# Designing a minibinder against bacilliredoxin SAOUHSC_01610

The target, the bacterial bacilliredoxin SAOUHSC_01610: MDMNFDLYMNGVVEQARNEIESAGYEQLTTAEDVDKVLKQDGTTLVMINSVCGCAGGIARPAASHALHYDVLPDRLVTVFAGQDKEATQRAREYFEGYAPSSPSFALVKDGKITEMIERHQIEGHDVMNVINQLQTLFNKYCEER

The starting minibinder, 63 residues long: NREELIKELESYLFIYLYYFNKFLKAKEEYSSEEEIYEEFDYDDYDEARYALERAIKLLKELR

Predicted complex (target, then binder):
């Protein structure tokens, strides 16, 4: 009985990783990997992944579909809250002024946080609403490609 | 439908129990609070709490 909970959770986590990686986000699992990406010039969208229901039902689908746009970040990465703790903690150190939030999105430009889409802006909203929020961020901070 | 709600409820209960057992294992393995709470941190706590709150909400919908 208790062994089944670990196996169940491993499946949930694996599916969540595969979904966001298949959408084109690079999984960052160490603090060093986070620094290598977030210190770069240009724009990086960080998706803070989670096992919660609104991550699977709203945030990950929005992360994928928002990319059907002509104004996009230079880089797409993800950290998994609760699973990849070192990477998540390091990424959150770049998000000055924001409390921890998952699922969420952070747009980092030239090594500095611009804006986040936090959990309260995701939970309770439909996927199209979150896609629109993401594309609004892209228009504000990113360049046409 | 009711069967889909029951499956969703069971899923959240499984997720909660995963985190509960993770906490118990951390307490068995480590003797200091610092080590225990490095292994079971805020994100772990938050995910467990969210799972239980969702399960309670789904149970109310099944009434």

The site had three parts. A greasy helical face, made of target Phe5, Tyr8 and Met9, met binder helix 1. A stretch around target Ala81 and Gly82, flanked by positively charged Lys85 and Arg92, faced binder Asp41, Asp43 and Asp44. Further along, binder helix 3 lay against the target's Ser50–Cys52 loop, Arg119 and Glu123. All structures and binding effects were predicted by computer, not measured.

## Around target Lys85 and Arg92

The Asp41→Leu + Asp43→Leu change seemed to hurt predicted binding relative to the start. Binder Asp41 had formed a salt bridge with target Lys85, and Asp43 another with target Arg92. Leucine is similar in size but uncharged, so losing those pairings was a plausible cost. The variant could not be placed reliably, however, and neither mutation could be blamed alone.

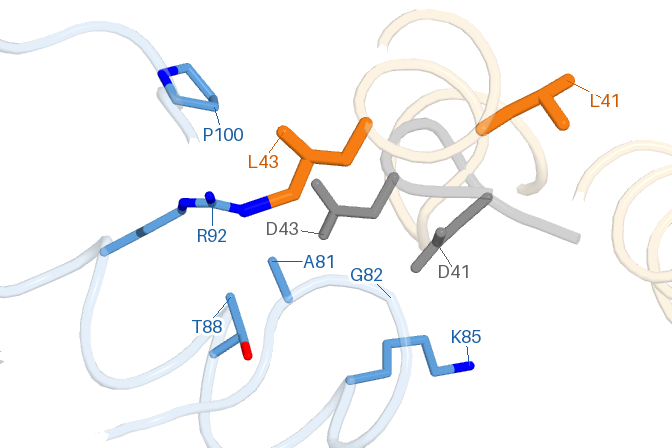
Asp41→Leu + Asp43→Leu near target Lys85 and Arg92, with old side chains gray, new ones orange and target residues blue. These views use one predicted model apiece and draw its polar contacts as dashes; the text follows the consensus of the predictions, so the two can differ.

For Phe14→Met + Asp44→Met, the call was that predicted binding went up. Binder Met14 lay against target Phe5 and Tyr8, as the phenylalanine had. Met44 traded a salt bridge with target Lys85 for packing against Gly82 and Lys85. Elsewhere, binder Ile15, Tyr18 and Tyr19 gained contacts, while Ser11 lost its hydrogen bond and Asp41 its salt bridge. Flexible methionines may have let the surfaces settle together, though their contributions could not be separated. This variant became the running best.

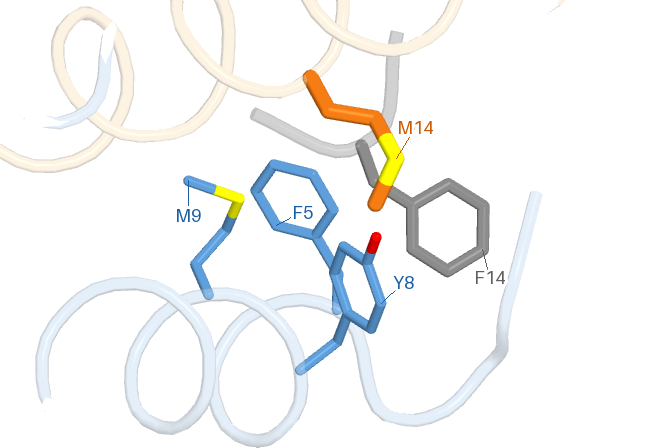
Phe14→Met beside target Phe5, Tyr8 and Met9.

Asp41→Glu left predicted affinity diminished versus the running best. This binder loop residue rested against target Lys85 both before and after, and its charge was unchanged, so the contacts did not explain the loss.

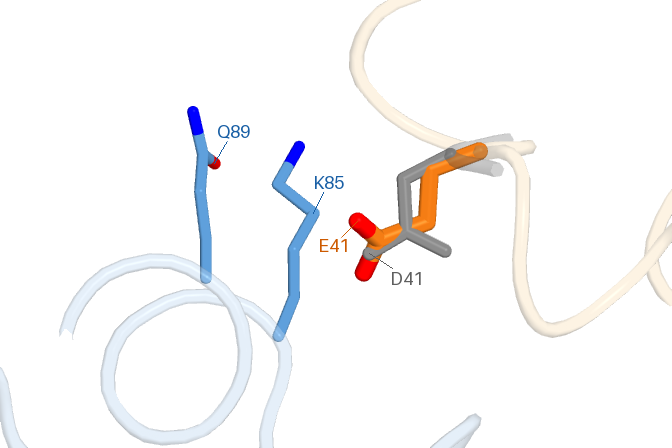
Asp41→Glu with target Lys85 and Gln89.

## The acidic face of binder helix 3

The computed effect of Glu47→His, judged against the running best, was a large reduction in binding. Binder Glu47 had hydrogen-bonded to target Ser50 and Ser102, and the variant had no dependable pose. A carboxylate accepts hydrogen bonds from serines well, and a bulkier, mostly neutral ring was probably a poor substitute.

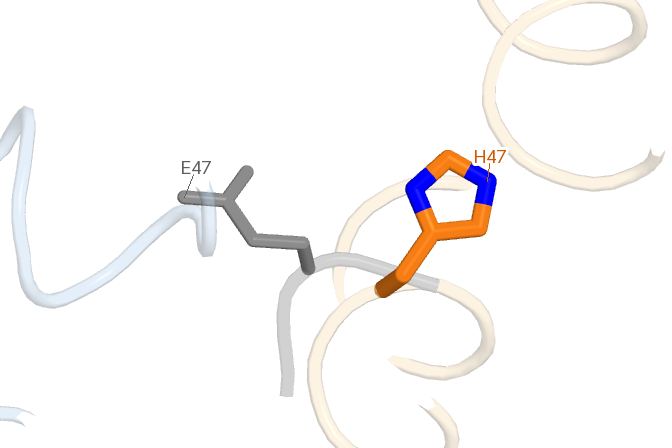
Glu47→His, with the old binder laid onto the new pose and no target residue close enough to draw.

Binding after Asp43→Tyr was predicted to be far weaker. Binder Asp43 had tucked against target Ala81 while pairing with Arg92. No trustworthy arrangement emerged for the tyrosine, which removed the charge and may also have been too large for the space.

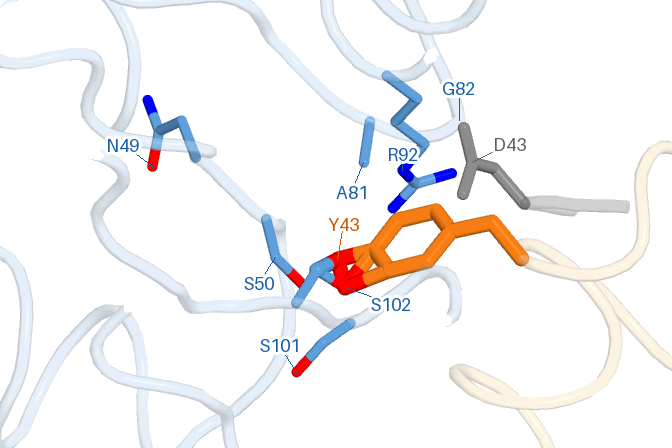
Asp43→Tyr among target Ala81, Gly82, Arg92 and Ser102.

The Asp46→Trp change appeared to hurt modelled binding. Binder Asp46 had made a salt bridge with target Arg119, whereas tryptophan only leaned against that residue, and binder Tyr19 lost touch with target Val51. Aromatic rings can pack well on arginine, but here the charge pair was apparently worth more.

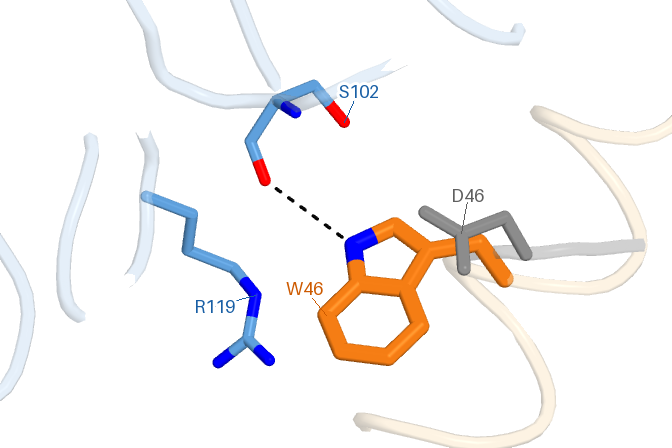
Asp46→Trp next to target Ser102 and Arg119.

## Binder helix 1 and the wider interface

For Tyr18→Thr + Asp46→Tyr, the prediction was that binding fell sharply. Binder Tyr18 had covered target Phe5, Met9 and Gln83, hydrogen-bonding to the last, while Asp46 had paired with target Arg119. The variant gave no credible complex. Removing a broad ring and a charge together probably weakened two separate regions, in unknown proportions.

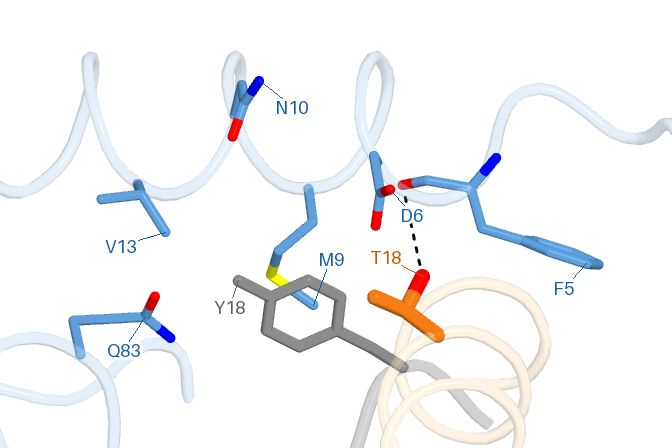
Tyr18→Thr facing target Phe5, Asp6, Met9 and Gln83.

With Ser11→His, predicted affinity improved over the running best. Binder Ser11 had no lasting partner at this stage, but histidine hydrogen-bonded to target Tyr8 and packed against Tyr8 and Val12. Its longer, polar ring seemed to span a gap that serine could not. Binder Tyr18 and Tyr19 also gained contacts with target Asp6 and Met9, while giving up some with the target's loops. His11 was carried forward with the two methionines.

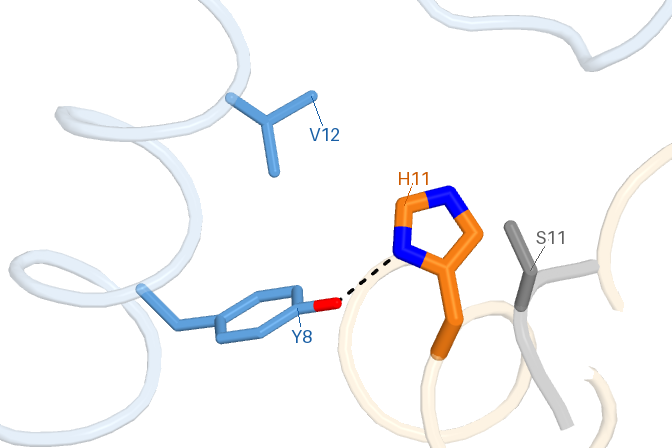
Ser11→His alongside target Tyr8 and Val12.

Judged against this new running best, the predicted effect of Tyr18→Met was a reduction in binding. The binder's tyrosine had touched target Phe5, Asp6 and Met9, but methionine reached only Met9. Binder Lys25 also lost its salt bridge to target Asp6. Hydrophobicity alone seemed insufficient here, and the breadth of the ring probably mattered.

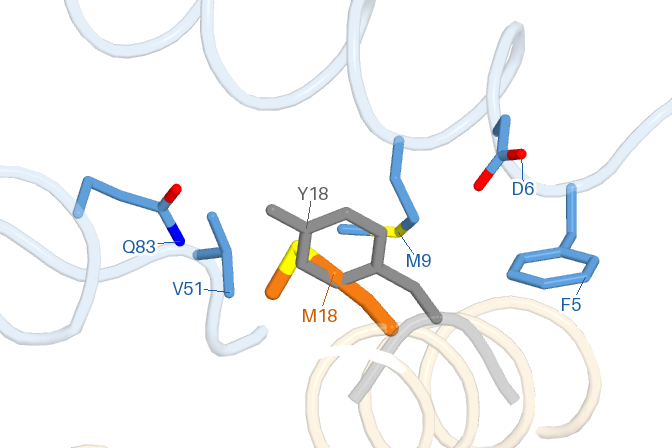
Tyr18→Met with target Phe5, Asp6 and Met9.

Modelled binding after Asn21→Met was about the same. Binder Asn21 had only grazed target Asp2, while methionine settled against target Phe5. Meanwhile, binder Lys25 lost its salt bridge to target Asp6, and binder Tyr50 its hydrogen bond to target Glu123. Gains and losses may have cancelled, and the mutation was not kept.

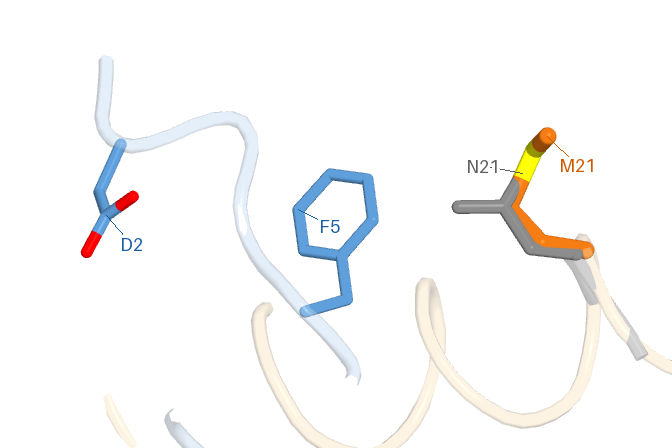
Asn21→Met near target Asp2 and Phe5.

The Asp43→Tyr change, now made with His11 present, seemed to hurt predicted binding badly. It again replaced the binder residue that touched target Ala81 and paired with Arg92, and again the pose was uncertain. The added contacts on helix 1 apparently could not compensate.

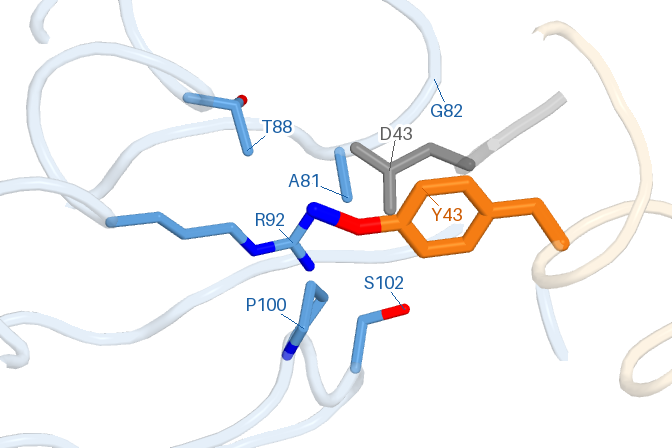
Asp43→Tyr amid target Ala81, Gly82, Thr88 and Arg92.

The call for Asn21→Arg was that computed binding went down. In place of asparagine's faint contact with target Asp2, the arginine lay against target Phe5, as methionine had. The contacts offered no clear cause, although a positive charge may have been less welcome than a neutral chain beside this greasy patch.

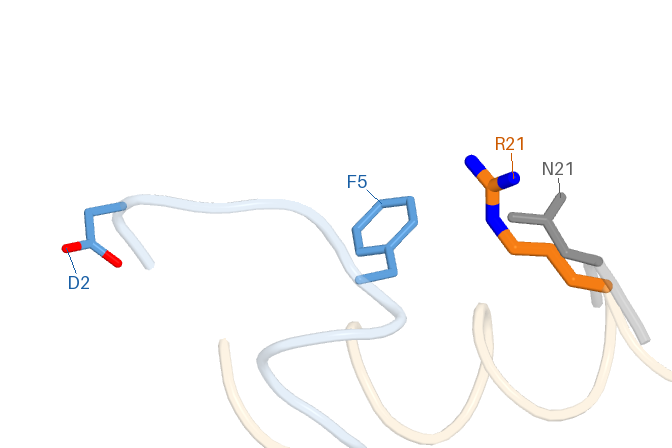
Asn21→Arg beside target Asp2 and Phe5.

## The target's Ser50 loop and its surroundings

Glu47→Asp left modelled affinity improved over the running best. Binder Asp47 kept the hydrogen bond to target Ser50 and added packing against Val51. Binder Tyr50 exchanged its hydrogen bond to target Glu123 for one to the Gly53 backbone, while binder Asp41 lost one to target Gln89. An acid shorter by one carbon may have let helix 3 sit closer without sacrificing the carboxylate. Asp47 joined the running best.

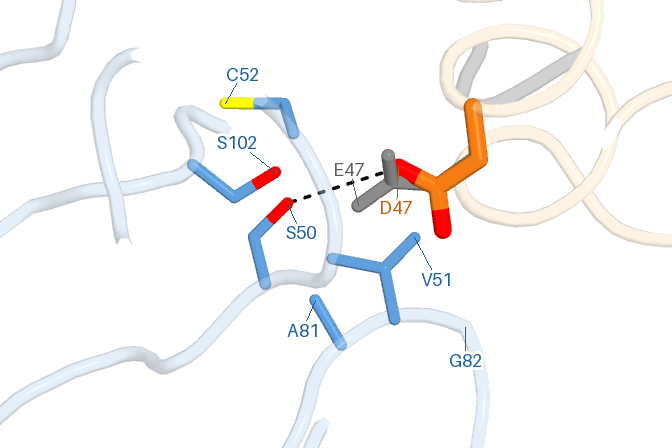
Glu47→Asp against target Ser50, Val51 and Cys52.

The predicted effect of Ile15→Trp + Asp43→Thr on binding was a large reduction. Binder Ile15 had rested on target Met9, and Asp43 had held target Arg92. The variant found no convincing placement. Losing the acid fitted the earlier results at position 43, but crowding by tryptophan could also have contributed.

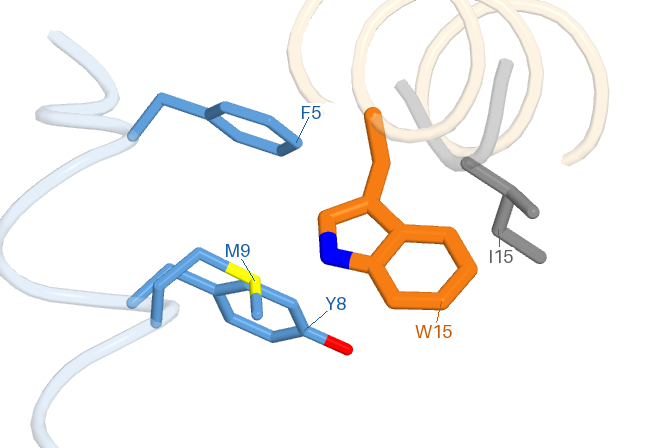
Ile15→Trp near target Phe5, Tyr8 and Met9, with the old binder laid onto the new pose.

Binding after Asp41→Glu, this time in the design carrying Asp47, was computed to be much weaker. Either acid lay against target Lys85, but binder Asp47 lost its hydrogen bond to target Ser50. The longer loop residue may have nudged helix 3 out of position, although the earlier drop with this mutation had come without any such loss.

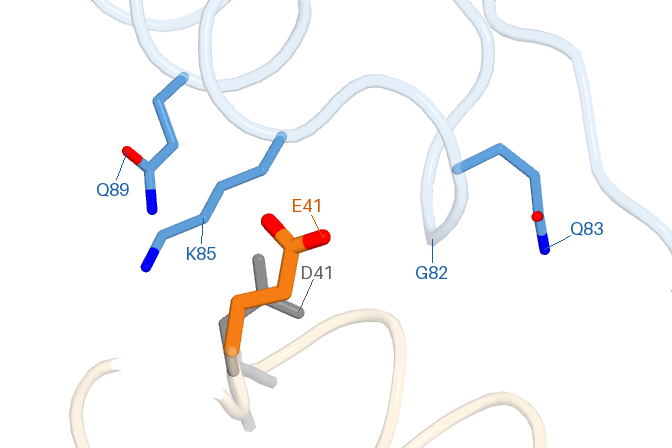
Asp41→Glu with target Gly82, Gln83, Lys85 and Gln89.

The Asp47→Trp change appeared to hurt predicted binding severely. Binder Asp47 had fitted against target Ser50 and Val51, whereas the tryptophan variant could not be positioned with confidence. Together with the histidine result, this suggested a tight, polar spot that suited a small acid and had little room for rings.

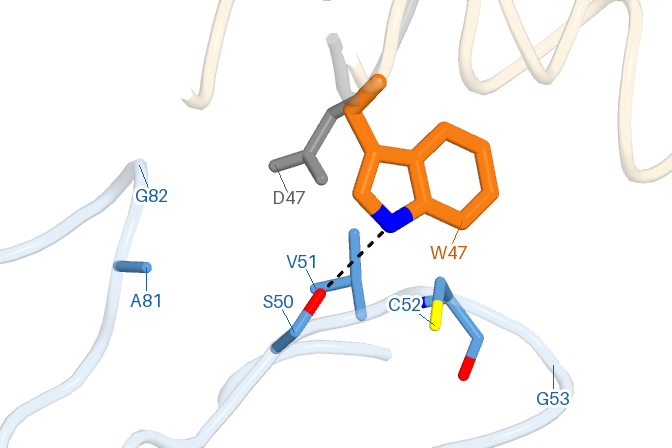
Asp47→Trp by target Ser50, Val51, Cys52 and Gly53.

## Around target Arg119 and Glu123

For Tyr50→Asp, the prediction was that binding went up. Binder Asp50 preserved the contact with target Cys52 and the hydrogen bond to the Gly53 backbone, and added a salt bridge to Arg119. It also sat near the like-charged target Glu123, but binder Arg54 now paired with that glutamate, perhaps easing the repulsion. Binder Tyr12 and Arg54 both reached target Gly53, possibly using room the ring had vacated. This variant became the running best.

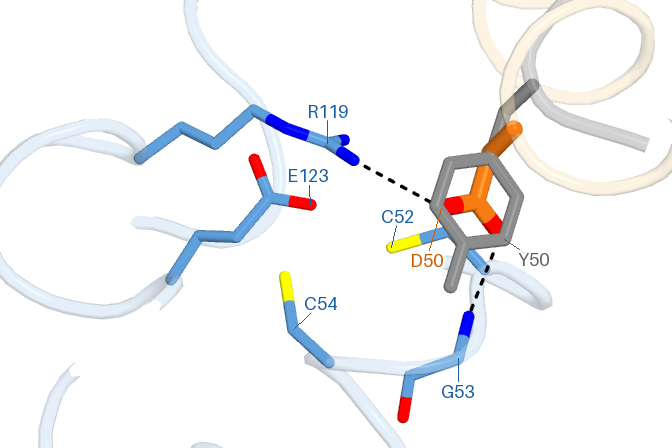
Tyr50→Asp among target Cys52, Gly53, Arg119 and Glu123.

With Arg49→Lys + Ala55→Ile, predicted affinity was roughly retained from the running best. Binder Arg49 had sat close to the equally positive target Arg119, while lysine made no persistent contact. Binder position 55 had no steady partner with either side chain. Any relief of repulsion brought no evident net gain, and the pair was not kept.

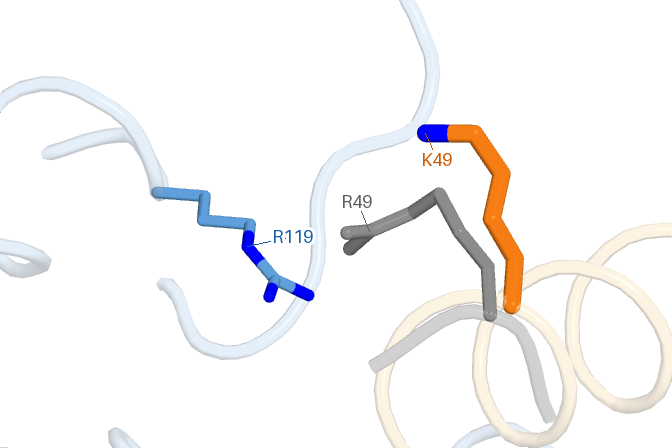
Arg49→Lys near target Arg119.

## The whole interface

The best design overall carried Ser11→His + Phe14→Met + Asp44→Met + Glu47→Asp + Tyr50→Asp. It was predicted to bind far better than the start, with a confidently modelled interface.

Its sequence: NREELIKELEHYLMIYLYYFNKFLKAKEEYSSEEEIYEEFDYDMYDDARDALERAIKLLKELR

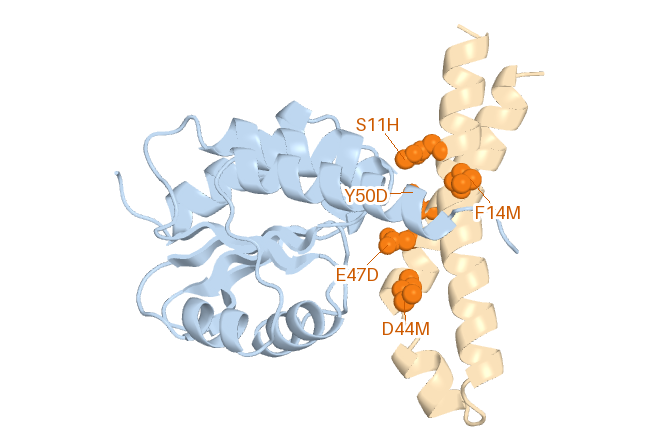
The final complex, with the target pale blue, the binder pale orange and side chains that differ from the start as orange spheres.

Against the target's Phe5, Tyr8, Met9 and Val12, the predictions favored broad, mostly hydrophobic coverage from binder helix 1. That meant a hydrogen-bonding ring at position 11 and an aromatic one at 18, supported by Met14, Ile15, Leu17 and Tyr19. Binder Met14 and Met44 were favored only as a pair, and Met44 was not among the final contacts.

On binder helix 3, the predictions favored short acids: Asp43 for target Arg92, Asp46 and Asp50 for target Arg119, and Asp47 for target Ser50, with binder Arg54 answering target Glu123. They argued against bulky rings at binder positions 43, 46 and 47, lengthening Asp41, shrinking Tyr18, and placing arginine at 21.